The target is a bacterial alpha/beta hydrolase fold domain-containing protein.

Target sequence: MASKEFHAMQEAMAARPVPPPPADIAEQRSRIDEAMAQMPLAEGTVAEPFVRGGVPGIECRPVDVADNAPIVLYFHGGGFRIASALAYRSYGSHLAAVLSARVLLVEYRLAPEHKFPKAVDDCFVVWESLLAEGIDTGRIVIAGDSAGGGLAASVTMHALADGVLPAGVICCSPWVDLTITADTYDTNAESDKLFSRTSAEEAAPAYLGGADPMNPIASPLFGDWDGAPPLLILVGDAEVLLDDSRKLADVAKAAGVDVTLSIYPEMPHIWTMSYPAFPEAVEGVTEMAEFVARVTA

Starting binder sequence: MKESLEEDVAEFFEKLENNPDMTYDEVYKEFLKLSKKAVKIIEEDDDDEDRAFAYFVLFILLYFLLFGGDWYRFLERRRRRRRRRR

All structures and outcomes here are model predictions, untested by experiment.

## V39T/L75M

The predicted consequence of V39T/L75M is strengthened binding. In the binder's second helix, T39 keeps valine's contact with target P40. In the third, the flexible M75 trades target P17 for A14. Binder L58, L61 and L66 also gain contacts with target P40, M39 and M36, respectively. Closer nonpolar packing may explain the gain, though neither substitution is isolated. This variant becomes the running best.

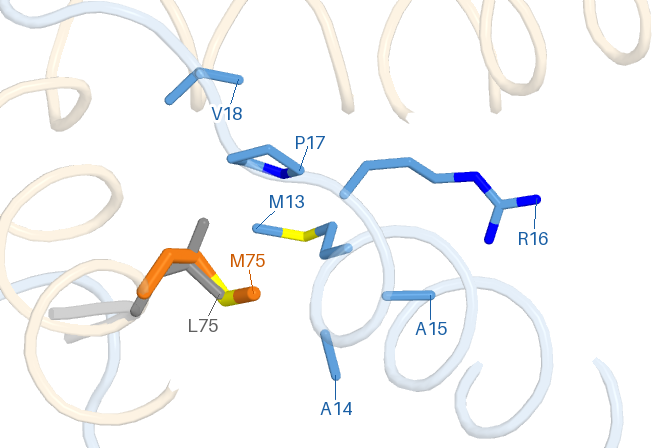
L75M near target A14 and P17, with the old side chain gray, the new one orange and target residues blue. Each close-up shows one of several predicted models, with close polar atoms joined by dashes; the text counts only contacts that most of the models share.

## Y55P/R77H

Introduce Y55P/R77H and the model gives a large decline in binding. In the third helix, binder Y55 lies against target H94, P276 and A277, whereas proline reaches only A277. Position 77 is marginal with either residue. Losing the aromatic ring and adding a helix-disrupting proline plausibly does the damage. The variant is discarded.

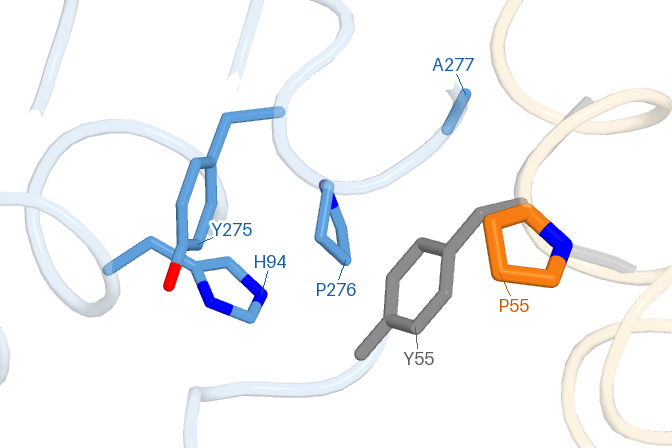
Y55P with target H94, P276 and A277.

## G69N/R77P

Predictions for G69N/R77P suggest essentially unchanged binding. In the third helix, N69 firms up glycine's faint contact with target P21, while P77 gives up arginine's weak hold on target A189 and E190. R77 looks dispensable, which points further to Y55P as the cause of the previous decline. The running best stands.

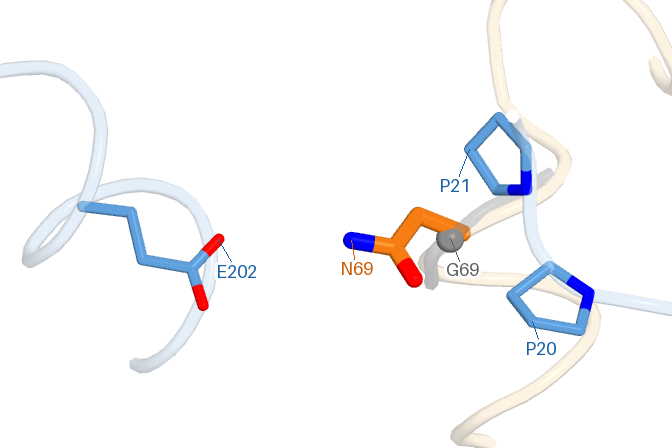
G69N with target P20, P21 and E202.

## S4E/W71L

Introduced into the binder, S4E/W71L leaves predicted affinity about the same. Position 4, in the first helix, has no stable target contact either way. In the third, W71 hydrogen-bonds to the target backbone at M13, R16 and K193. Leucine loses these bonds and the packing against M13, but keeps target V18 and adds L194, which may compensate. Neither substitution is kept.

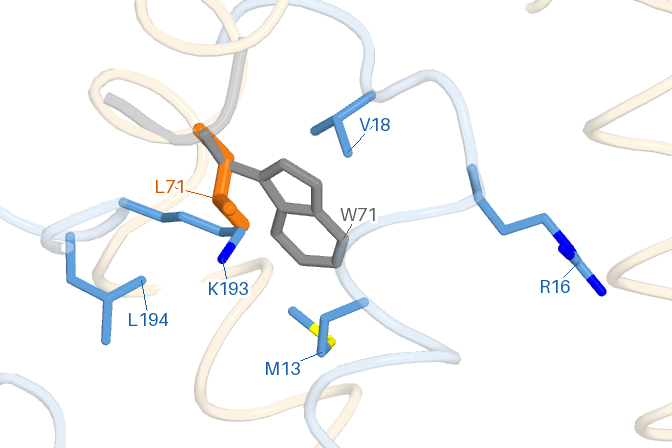
W71L with target M13, R16, V18, K193 and L194.

## L58I/D70E

L58I/D70E is predicted to make the binder looser than the running best. Both sites are in the third helix. I58 shifts from target P40 to M39. E70 retains aspartate's contacts with target L194 and F195 and its hydrogen bonds to S196 and S199, but binder W71 loses its backbone bond to target K193. The longer acid may displace its neighbor, or isoleucine's branching may suit the helix poorly. The pair is dropped.

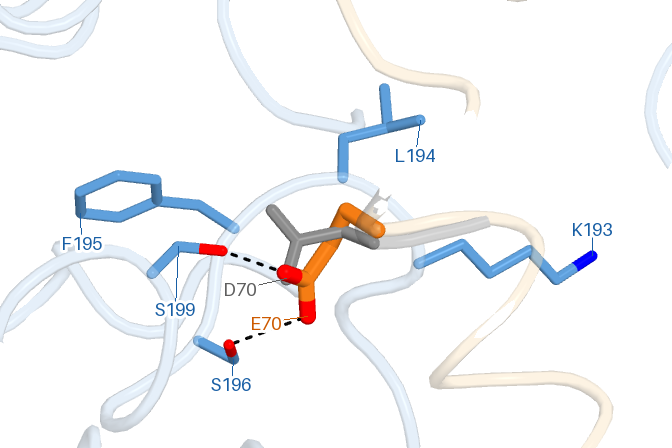
D70E with target K193, L194, F195, S196 and S199.

## L16R/F64Y

The computed consequence of L16R/F64Y is weakened binding. In the first helix, binder L16 rests against target R16; its replacement instead hydrogen-bonds to the backbone of target P17. Placing a positive charge near the target's arginine may be unfavorable. In the third helix, Y64 keeps target V18 but loses P19. The running best is unchanged.

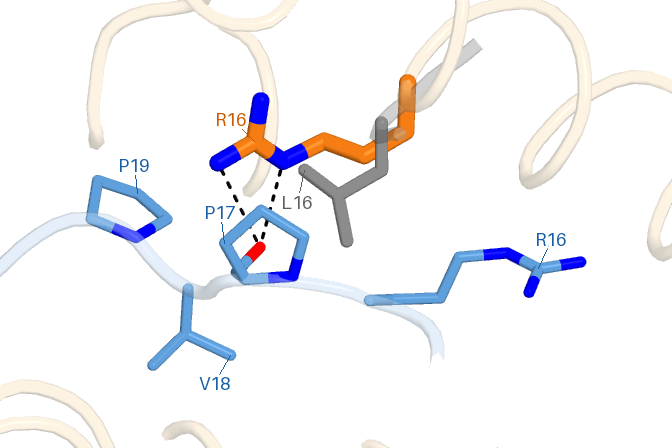
Binder L16R with target R16, P17, V18 and P19.

## V27W/F67I

Introduce V27W/F67I and the prediction is a decline in binding. In the second helix, W27 adds target V18 to valine's contact with P19. In the third, F67 spans target L194, H269 and I270, while isoleucine reaches only L194. Binder L61 and L66 also lose their contacts with target M39 and M36. The missing ring may underfill its site, or tryptophan's bulk may shift the helices. Neither is retained.

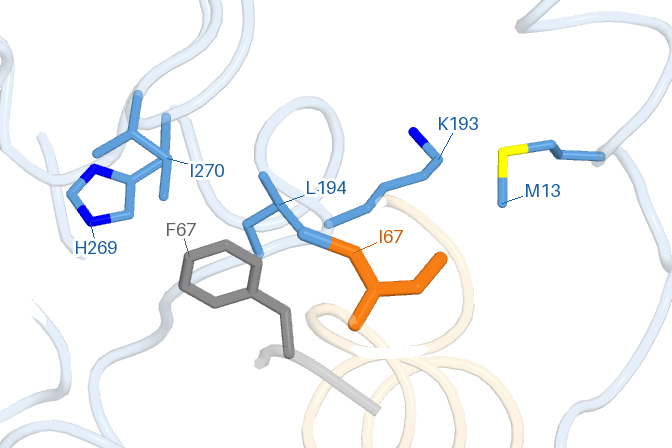
F67I with target L194, H269 and I270.

## F59A/L62M

Modelling F59A/L62M suggests better binding to the target. In the third helix, A59 keeps target M9 and S274 but gives up F278, and M62 keeps M273 but gives up M36. Nearby, binder F56 gains target A8, while Y63 trades P268 for M9 and hydrogen-bonds to S274. Less bulk at 59 and more flexibility at 62 may together let the helix seat better. This becomes the running best.

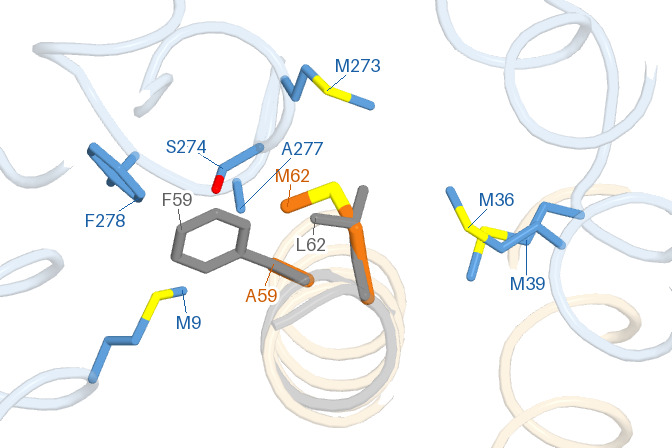
F59A/L62M with target M9, M36, M273, S274 and F278.

## K36Q/Y72F

With K36Q/Y72F in the binder, predicted affinity is conserved. In the second helix, Q36 turns lysine's glancing contact with target Q38 into a hydrogen bond. In the third, F72 covers target V18, P19 and P20 just as tyrosine does, suggesting that this nonpolar loop has little need of the hydroxyl. The variant is not adopted.

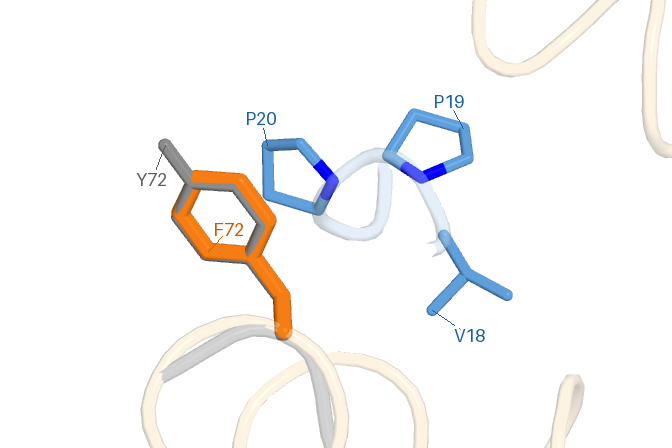
Y72F with target V18, P19 and P20.

## A52L/Y63Q

A52L/Y63Q likely makes the binder neither tighter nor looser than the running best. In the third helix, L52 reaches target P276, which alanine does not. Q63 keeps target M13 and L194 but loses M9 and the hydrogen bond to S274. Binder I60 gains target M13, so gains and losses may cancel. Both substitutions are set aside.

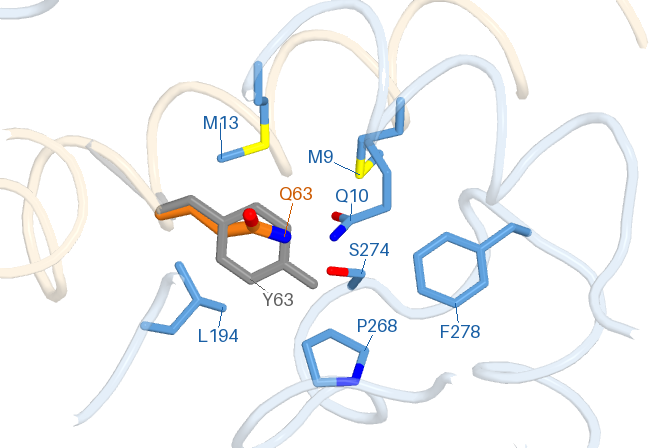
Y63Q with target M9, M13, L194 and S274.

## T23S/F64Y

The modelled consequence of T23S/F64Y is preserved binding. Binder loop position 23 only grazes target P19 with either residue. This time Y64 keeps both target V18 and P19, and hydrogen-bonds to the P19 backbone. That makes L16R the likelier cause of the earlier L16R/F64Y decline, although the background design differs. The running best stays.

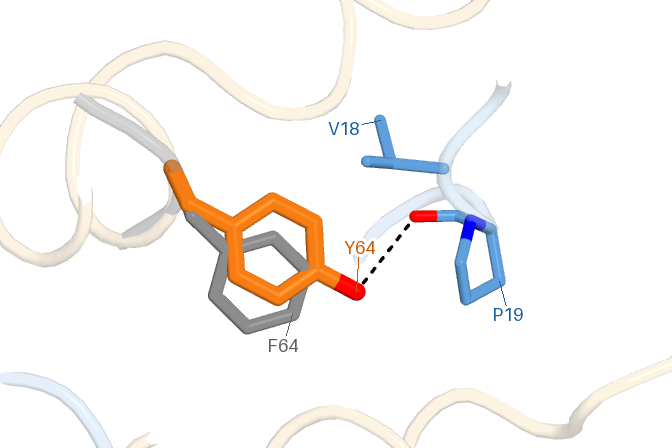
F64Y with target V18 and P19.

## Y63Q/M75S

Introduce Y63Q/M75S and the model shows no real shift in binding. Q63 again loses target M9 and the bond to S274, while binder I60 again picks up target M13. The small, polar S75 touches target P17 instead of A14. Neither the ring at 63 nor the methionine at 75 appears essential here. The variant is not carried forward.

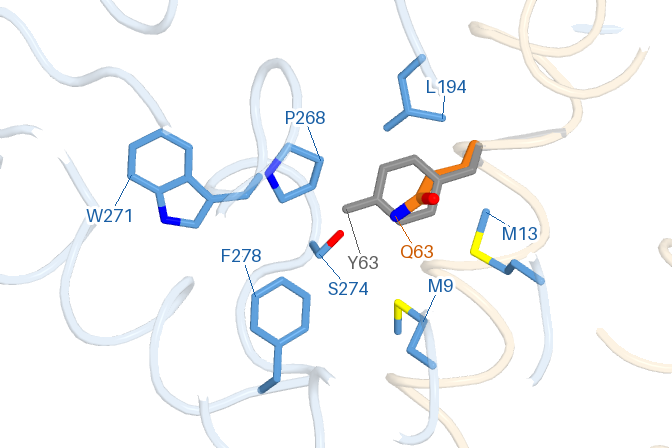
Y63Q with target M9, M13, L194 and S274.

## F56Q/W71L

Predictions for F56Q/W71L suggest much the same binding. In the third helix, Q56 leaves phenylalanine's partners, target A8 and M9, and hydrogen-bonds to the backbone of A277. L71 loses target V18 and the bond to M13, but gains L194. Binder I60 now meets target M9 and M13, perhaps making up for the lost rings. The running best holds.

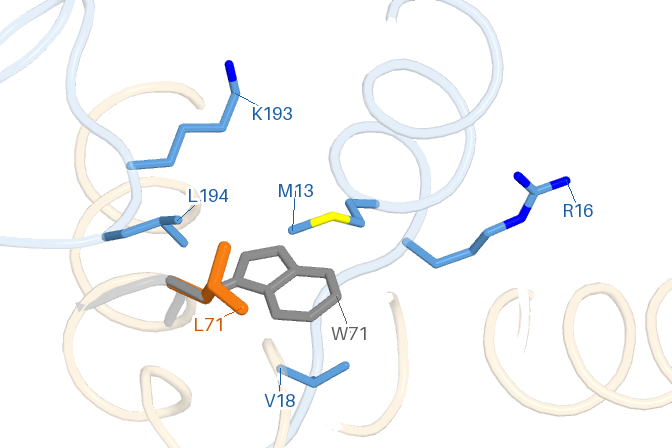
W71L with target M13, V18, K193 and L194.

## I42V/L58F

Introduced into the binder, I42V/L58F gives a computed affinity that is about unchanged. V42, in the second helix, still touches target P40, and F58 covers target M39 and P40 as leucine does. This nonpolar patch seems to accept some variation in size. Neither substitution is kept.

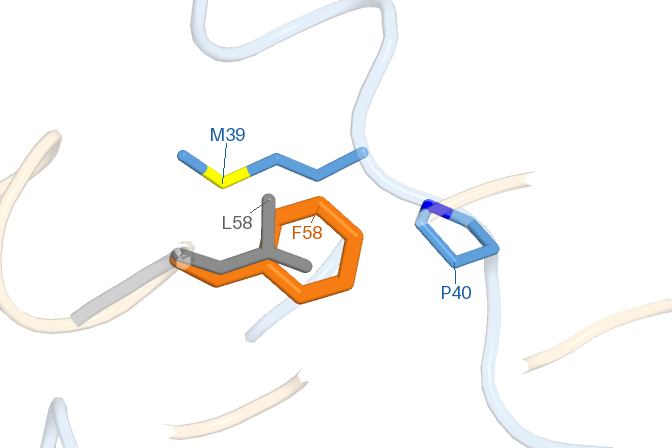
L58F with target M39 and P40.

## The overall best and what the target favors

The overall best carries V39T/F59A/L62M/L75M and is predicted to bind far better than the starting design, with a confidently modelled interface.

Final binder sequence: MKESLEEDVAEFFEKLENNPDMTYDEVYKEFLKLSKKATKIIEEDDDDEDRAFAYFVLAILMYFLLFGGDWYRFMERRRRRRRRRR

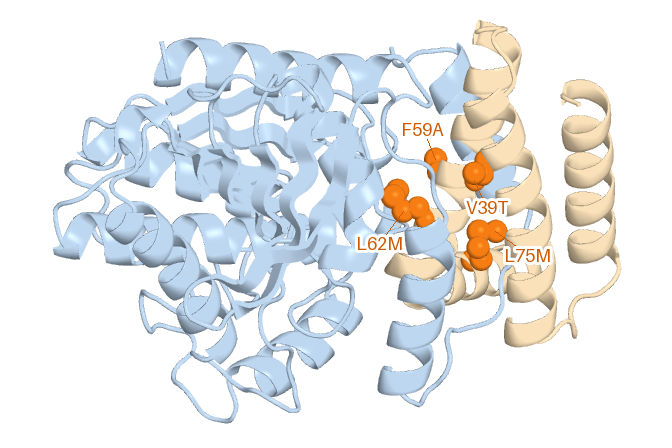
The final complex, with the target pale blue, the binder pale orange and side chains that differ from the start as orange spheres.

The predictions favor a largely nonpolar third helix at the center of the interface. They support aromatic rings at binder 55, against target H94, P276 and A277, and at 67, against L194, H269 and I270. Small A59 with flexible M62 suits the surface around target M9, M273 and S274. Binder 58, 61, 65 and 66 supply hydrophobic side chains for the target stretch from I32 to P40, and either phenylalanine or tyrosine at 64 and 72 covers the loop at V18 and P19.

Polar contacts complete the interface: binder D70 hydrogen-bonds to target S196 and S199, and binder E17, D25 and R81 form salt bridges with target R16, R31 and E190. Binder positions 56, 63, 71, 75 and 77 appear more forgiving.

Because substitutions come in pairs, individual roles remain inferences. The predictions argue most strongly against proline at binder 55, and also against arginine at 16 and the combinations L58I/D70E and V27W/F67I.